The starting design is a 66-residue minibinder with three helices, modelled against a tetratricopeptide repeat-containing protein from Salinibacillus kushneri. The target sequence may represent a single domain of that protein.

Target sequence: MYALSFLGTFCLSLGQLDESISNYSRVIKLAEETNMLDIKASSLMGKGKVLFKKELYNESLLLTQESYEIFLSIGSDDYHLLLHNIASIKMKIGDIRESLKFFNKCLEYYEKHDMYFNKASLQVMNYTKN

Starting design: SSDDDDDDDDDDEDLAKIVKVLRALFQRALEIAKAQGDDRAYREIKRELDAFEKSGDPREYAEKFF

Modelled complex:
């Protein structure tokens, strides 16, 4: 399961979009079968990113919102990773007011937690270790 | 002002606000990279910010950064 998640991310970094989708979809199915909700949410987020790059914005939004809801439902702080993604998809769909709402949530979160977004990473970087 | 609620297309105003929020995110990232002495991260973030400022269109940013 983790190897397939790595391959999905790796293929995306190489621009192999269909292969990345295939790998994420396999992880999502396995995570559903094993009830591993945190892994399912992470893989939905990854697949949503690939769909966005394919300009499949409505499909991207569905998966990205599902990931966000799962992280909230299990009490994971990782929901914050989806704020930027949701805002970006909503902007492309033309829901500009909602896009602004989510970009503001993203900024508020990063300011509150001394974080910033790094494009080269799927993870938000935390520069304070106090 | 008129009795009409301003339900003109406010997308341009909201897009301008999005640009300001994105700029704030970039500037915060630059400050943190500089404070950490991470010269590679600083140069990468600066390059992306310069591209964003040249474009001026947050929808192009979303395609590129996402």
């Amino acid at each position: 399961m983790y190897a397939l998640s790595f391959l999905g991310t790796f293929c995306l970094s190489l621009g192999q979009l269909d292969e990345s989708i295939s790998n994420y979809s396999r992880v999502i199915k396995l995570a559903e079968e094993t009830n591993m909700l945190d892994i399912k949410a992470s893989s939905l987020m990854g697949k949503g990113k690939v769909l966005f790059k394919k300009e499949l914005y409505n499909e991207s939004l569905l998966l990205t919102q599902e990931s966000y809801e799962i992280f909230l439902s299990i009490g994971s702080d990782d929901y914050h990773l989806l704020l930027h993604n949701i805002a970006s998809i909503k902007m492309k769909i033309g829901d500009i007011r909602e896009s602004l709402k989510f970009f503001n949530k993203c900024l508020e979160y990063y300011e509150k937690h001394d974080m910033y977004f790094n494009k080269a990473s799927l993870q938000v970087m935390n520069y304070t270790k106090n | 002002s008129s009795d009409d609620d301003d339900d003109d297309d406010d997308d341009d105003e909201d897009l301008a606000k999005i640009v300001k929020v994105l700029r704030a995110l970039f500037q915060r990232a630059l400050e943190i990279a500089k404070a950490q002495g991470d010269d590679r991260a600083y140069r990468e973030i600066k390059r992306e910010l310069d591209a964003f400022e040249k474009s001026g269109d947050p929808r192009e940013y979303a395609e590129k950064f996402f």

The structures and effects described here are predictions from a structural model, plausible but not verified by experiment.

Binder helix 1 runs along a largely nonpolar stretch of the target from I96 to L107, facing it with L15, I18, V21, L22, A24 and L25. At one end, binder D14 forms a salt bridge with target R97; at the other, binder R28 hydrogen-bonds to the target backbone at Y110 and M115. Helix 2 touches the target through binder E48. Helix 3 lies against target H84, S88, M91 and K92, and the binder ends in F66, beside target F52 and I89. Each mutant is made from, and compared with, the working design, meaning the best design so far.

## I18R

Given I18R, the model expects greatly diminished binding. Binder I18, in helix 1, nestles among target M91, S99, L100 and F103, and with arginine there the binder has no reliable placement. The likely cause is the cost of burying a long, charged side chain in a mostly nonpolar site. The starting design remains the working design.

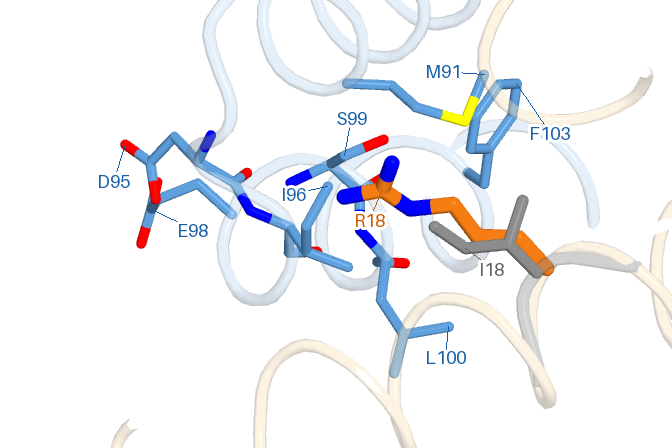
I18R overlaid on the earlier design's pose, with the old side chain in gray, the new one in orange and target residues including M91, S99, L100 and F103 in blue. Only one of the repeated predictions is pictured each time, with dashes for its possible hydrogen bonds; some don't hold up in repeat predictions, and the text doesn't count them.

## L15A/A24D

Our model suggests that L15A/A24D severely hinders recognition of the target. In the working design these helix 1 residues rest on target I96 and L107, respectively; the mutant yields no convincing complex. Alanine offers less nonpolar surface than leucine, and aspartate would put a charge beside target L107. Either could be responsible, and neither is kept.

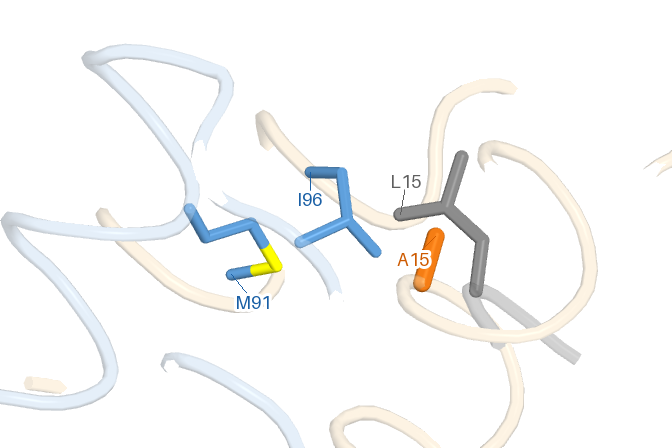
L15A overlaid on the earlier design's pose, beside target M91 and I96.

## D14Y/P58A

With D14Y/P58A, predicted binding deteriorates relative to the working design. Binder Y14 lies against target I96, R97 and L100 but cannot form aspartate's salt bridge to R97. In helix 3, A58 still meets target M91, as proline does. Elsewhere, binder L25 gains contact with target C106, while binder R28 loses its hydrogen bonds to the target backbone. The lost polar contacts may explain the decline, but the replacements cannot be judged separately. Both are dropped.

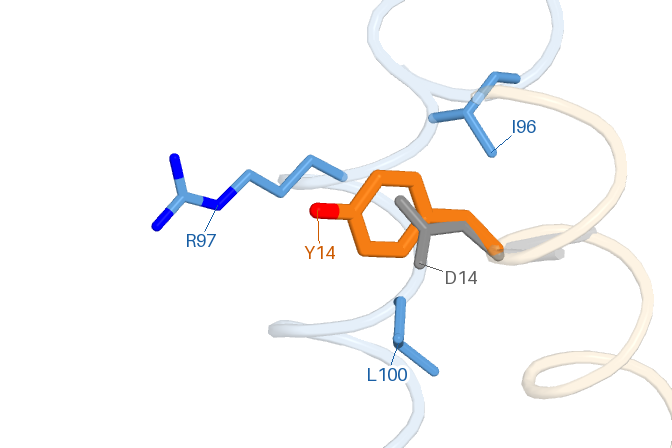
D14Y with target I96, R97 and L100.

## F66L

Given F66L, the model expects improved binding. At the binder's C terminus, leucine keeps phenylalanine's contacts with target K49, F52, N85 and I89 and gives up S88. Farther away, binder I32 picks up target M115, and binder R28 loses its hydrogen bond to target Y110. A smaller aliphatic side chain may fit this patch more comfortably than a rigid ring. F66L enters the working design.

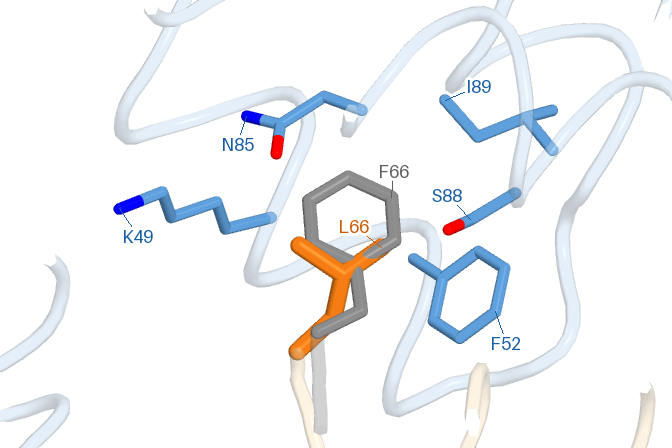
F66L with target K49, F52, N85, S88 and I89.

## A62T

Our model suggests that A62T hinders recognition of the target. Binder A62, in helix 3, sits directly against target S88, whereas threonine only grazes S88, M91 and F103. Packing is also lost between binder E63 and target K92, and between binder R28 and target E111. The branched side chain may keep the helix from settling as closely as a methyl group allows. Alanine stays.

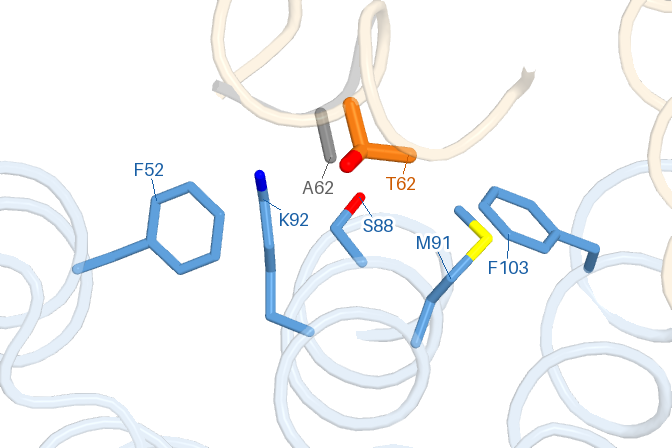
A62T with target F52, S88, M91, K92 and F103.

## L15V/K17T

With L15V/K17T, predicted binding falls far below that of the working design. Binder L15 ordinarily touches target M91 and I96, and binder K17 lies on target L100, near the like charge of R97. Removing that repulsion might be useful, yet the model cannot place the mutant with confidence. Both new residues are shorter and beta-branched, so they may reach the target less well and destabilize helix 1. The pair is discarded.

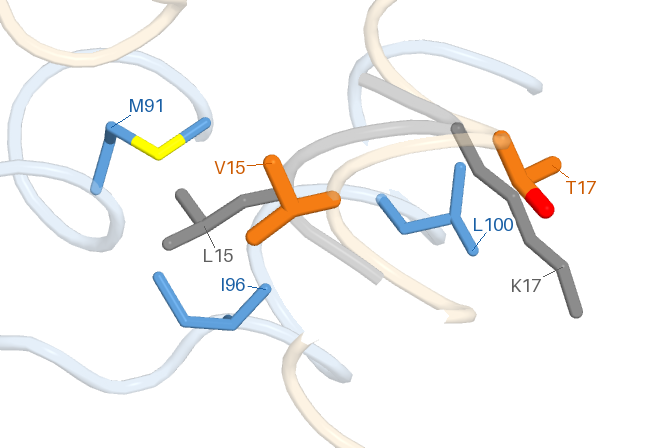
L15V/K17T with target M91, I96 and L100.

## L25P

Given L25P, the model expects sharply diminished binding. Binder L25 leans on target L107 from within helix 1, and no dependable binding mode emerges once it is replaced. Proline lacks the backbone NH needed for helical hydrogen bonding, so it probably distorts the helix as well as removing a nonpolar contact. Leucine is retained.

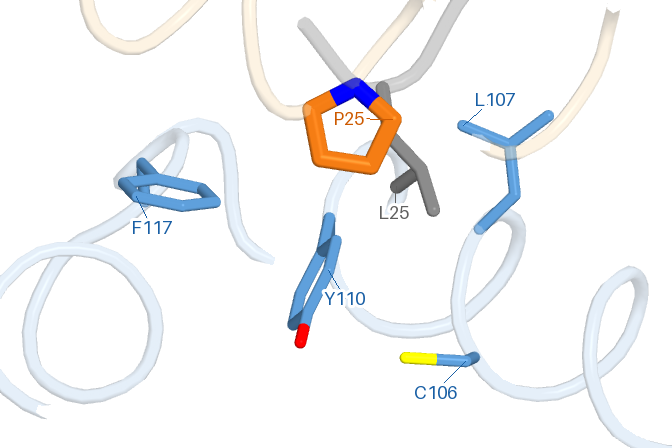
L25P with target C106, L107, Y110 and F117.

## R28A/Y61K

Our model suggests that R28A/Y61K strongly hinders recognition of the target. In the working design, R28 of helix 1 lies against target E111, while Y61 of helix 3 both touches and hydrogen-bonds to target H84. The mutant's position on the target is uncertain. Alanine lacks arginine's reach and lysine cannot mimic a phenol ring, so either helix, or both, may lose its hold. Neither replacement is kept.

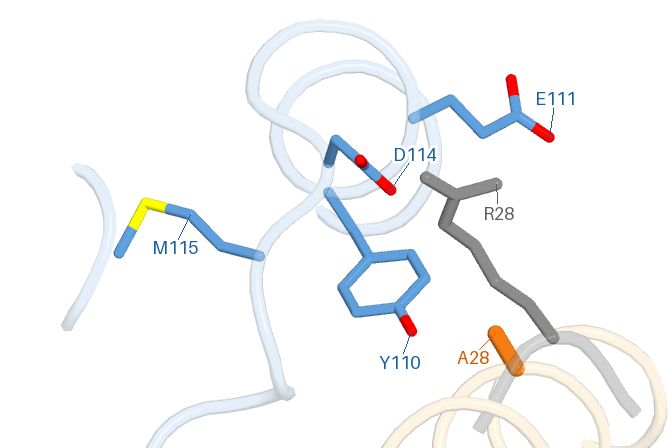
R28A with target Y110, E111, D114 and M115.

## E31A/E63D

With E31A/E63D, predicted binding improves over the working design. Binder position 31, in helix 1, makes no consistent target contact as either residue. In helix 3, the shorter D63 preserves the salt bridge to target K92 without glutamate's additional packing. Binder R28 also regains its hydrogen bond to the backbone of target Y110. That bond, or alanine's preference for helices, could contribute, but the gain cannot be assigned to either replacement. Both are carried forward alongside F66L.

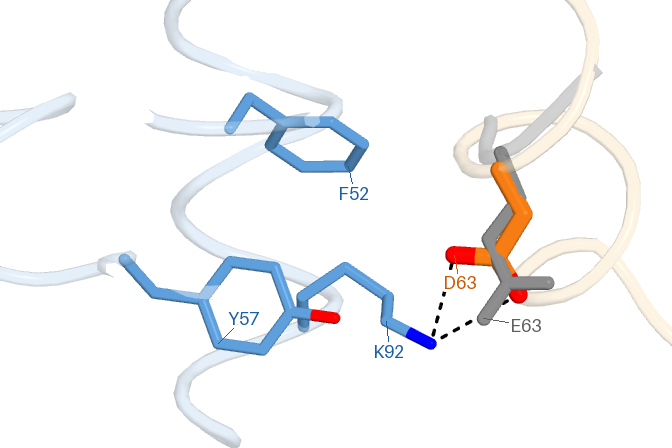
E63D with target F52, Y57 and K92.

## D11N

Given D11N, the model expects essentially unaltered binding. Early in binder helix 1, aspartate and asparagine both rest against target I96. They are similar in size and shape, which suggests that this contact does not need a negative charge. The working design keeps D11.

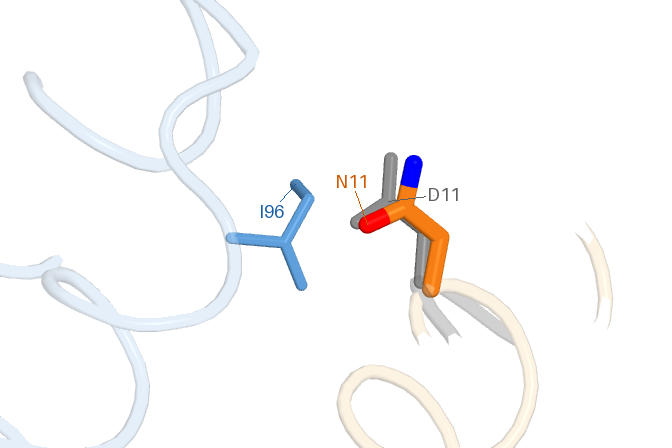
D11N beside target I96.

## D11Y/L66H

Our model suggests that D11Y/L66H greatly hinders recognition of the target. Before replacement, binder D11 meets target I96 and binder L66 meets target F52, N85 and I89; afterward, the complex is too uncertain to interpret. Histidine brings a polar ring to a site that suits leucine, and tyrosine adds considerable bulk at position 11. Either may be at fault, and both are set aside.

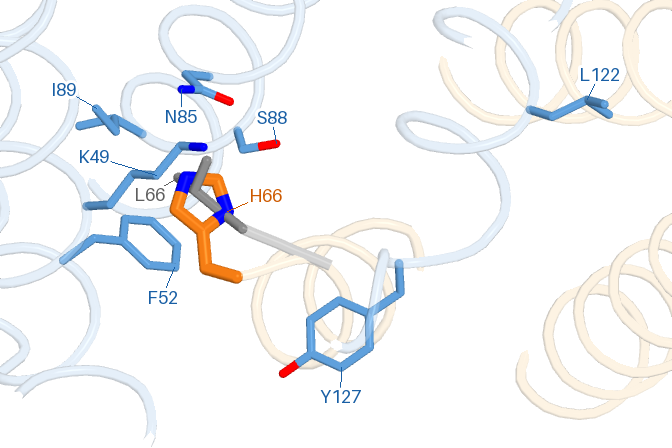
L66H with nearby target residues, including F52, N85 and I89.

## P58D

With P58D, predicted binding deteriorates steeply. Binder P58, early in helix 3, presses its nonpolar ring against target M91, and the aspartate mutant finds no well-defined position on the target. A carboxylate is probably a poor partner for that methionine, and losing proline's backbone constraint may also matter. Proline stays.

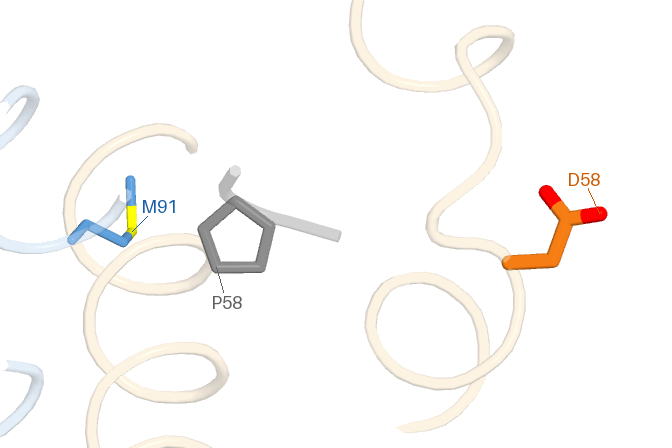
P58D overlaid on the earlier design's pose, beside target M91.

## D11R

Given D11R, the model expects diminished binding. Binder R11 maintains the contact with target I96 and adds a hydrogen bond to the backbone of target G94, so the contacts do not explain the decline. Since asparagine is tolerated here, arginine's size or positive charge is a likelier cause than loss of the acid. The replacement is not adopted.

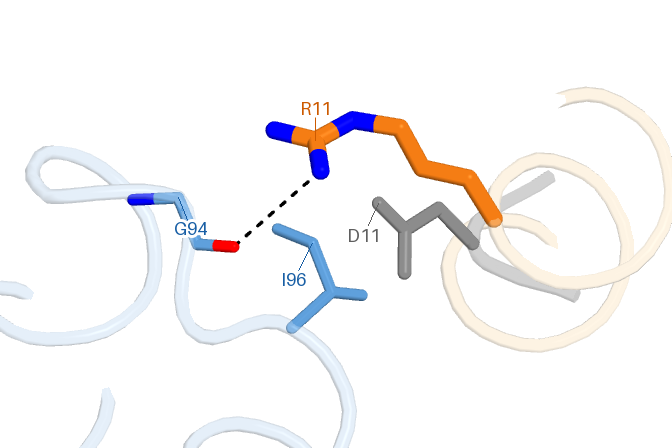
D11R with target G94 and I96.

## D14N/P58F

Our model suggests that D14N/P58F severely hinders recognition of the target. In the working design, binder D14 pairs with target R97 and touches L100, while binder P58 sits on target M91. No trustworthy arrangement is found for the mutant. Asparagine cannot supply the salt bridge, and phenylalanine may crowd the beginning of helix 3. The result fits a preference for proline at 58, though it does not isolate that effect. The working design is unchanged.

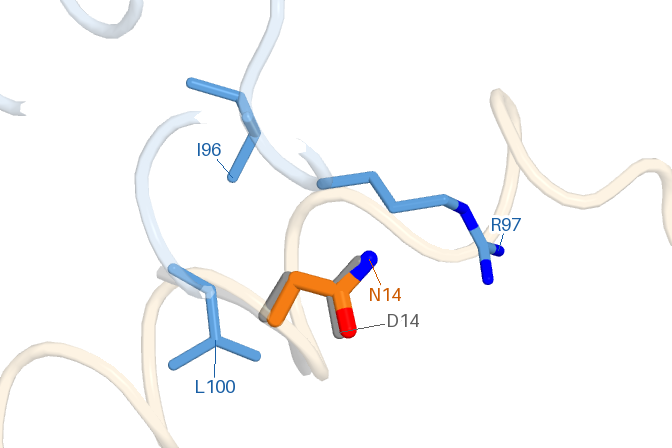
D14N with target I96, R97 and L100.

## I32A

With I32A, predicted binding improves over the working design. Binder I32, late in helix 1, contacts target Y116 and Y127. Alanine keeps only Y116, but binder L25 now reaches target F117. Trimming the branched side chain may let this part of the helix seat better, and alanine also favors helical structure. I32A joins the working design.

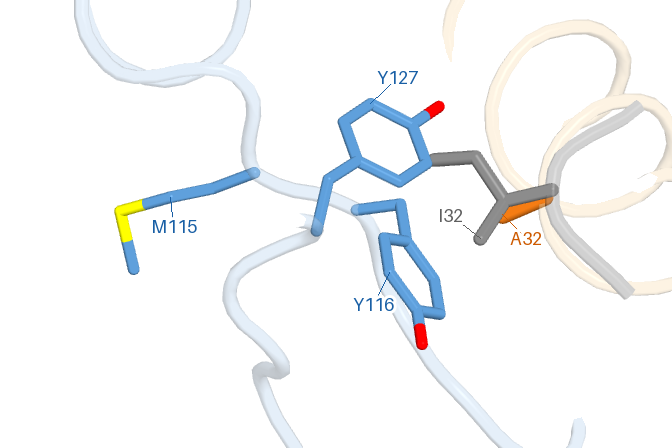
I32A with target M115, Y116 and Y127.

## D7L/D14L

Given D7L/D14L, the model expects about the same binding. Binder position 7, in helix 1, has no persistent target contact before or after. At binder position 14, leucine gives up the salt bridge to target R97 and the contact with L100, lying instead against I96 and R97. Nonpolar packing may compensate for the lost charge pair, which appears dispensable in this combination. Neither replacement is carried forward.

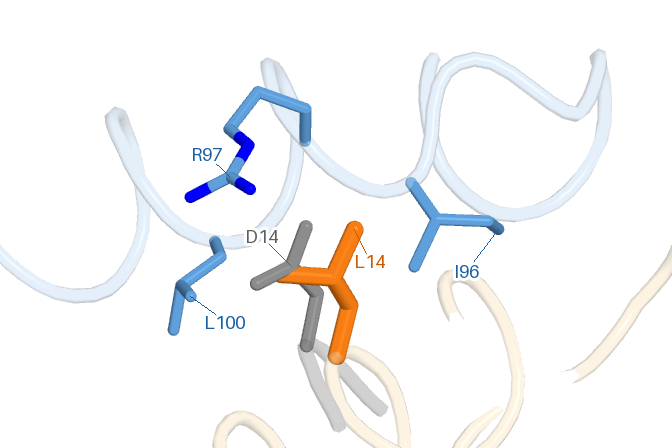
D14L with target I96, R97 and L100.

## Q27R/L66M

Our model suggests that Q27R/L66M has little effect on recognition of the target. Neither glutamine nor arginine at position 27 of binder helix 1 engages the target consistently. Binder M66 retains leucine's contacts with target F52, N85 and I89 and extends to K49 and S88. A flexible aliphatic chain seems acceptable here, although its wider reach brings no evident benefit. The working design stays as it is.

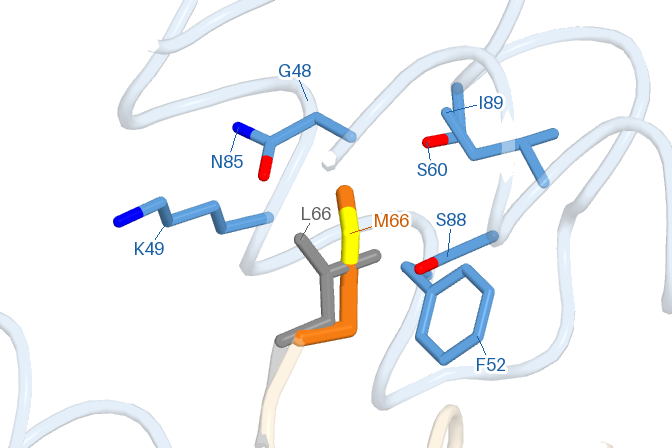
L66M with nearby target residues, including K49, F52, N85, S88 and I89.

## L66W

With L66W, predicted binding deteriorates relative to the working design. Binder W66 adds target K49 and S88 to leucine's contacts, and binder F65 gains contact with target H84. Tryptophan touches the same residues as phenylalanine and methionine do, so contacts alone do not account for the order. The series suggests that this site accommodates aliphatic chains better than aromatic rings. Leucine is retained.

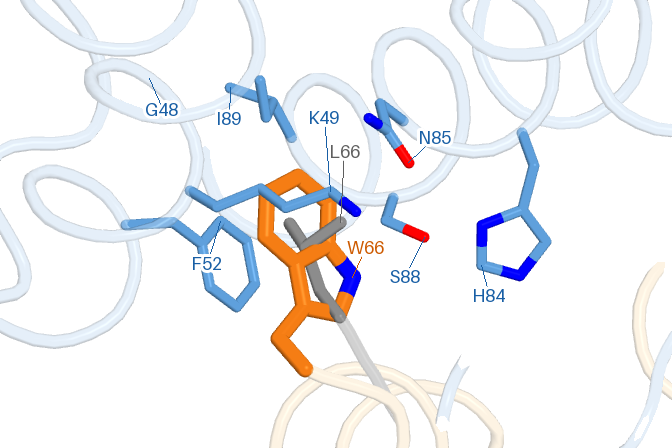
L66W with nearby target residues, including K49, F52, H84, N85, S88 and I89.

## The final design

The best design overall carries E31A/I32A/E63D/F66L. It is predicted to bind far better than the starting design, and its interface is modelled with confidence.

Final design: SSDDDDDDDDDDEDLAKIVKVLRALFQRALAAAKAQGDDRAYREIKRELDAFEKSGDPREYADKFL

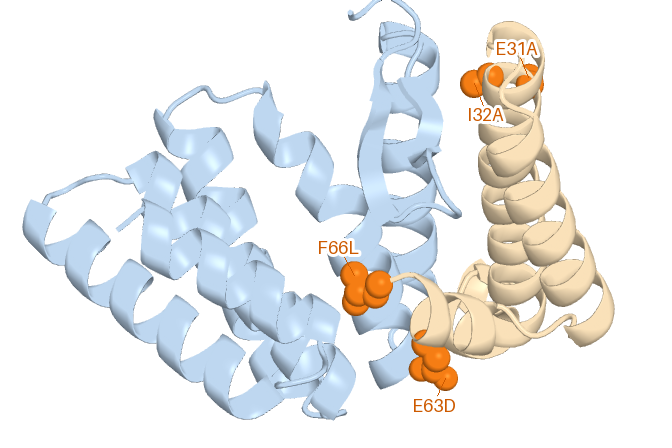
The whole final complex, with the target in pale blue, the binder in pale orange and the side chains that differ from the start as orange spheres.

## What this target wants

The predictions favor an unbroken helix 1 with a nonpolar face. Binder I18 sits among target M91, L100 and F103, flanked by binder L15 on target I96 and by binder V21, L22, A24 and L25 along target F103 and L107. Farther along, binder R28 supplies hydrogen bonds to the target backbone, and alanine is preferred to isoleucine at binder position 32, beside target Y116. The early part of the helix appears more forgiving, accepting asparagine at 11 and leucines at 7 and 14 together.

In helix 3, the favored arrangement has binder P58 on target M91, binder Y61 hydrogen-bonded to target H84, a small alanine at 62 against target S88, and an acid at 63 paired with target K92. Binder position 66 does best with an aliphatic residue, leucine or apparently methionine, against target F52 and I89. The evidence for binder L15, A24, R28, A31, Y61 and D63 comes from paired replacements, so their individual importance is less certain.

The predictions argue against arginine at binder positions 11 and 18, aspartate at 58, proline at 25, beta-branched side chains at 32 and 62, and aromatic rings at 66. Overall, they favor side chains that fit compactly over larger ones that simply touch more of the target.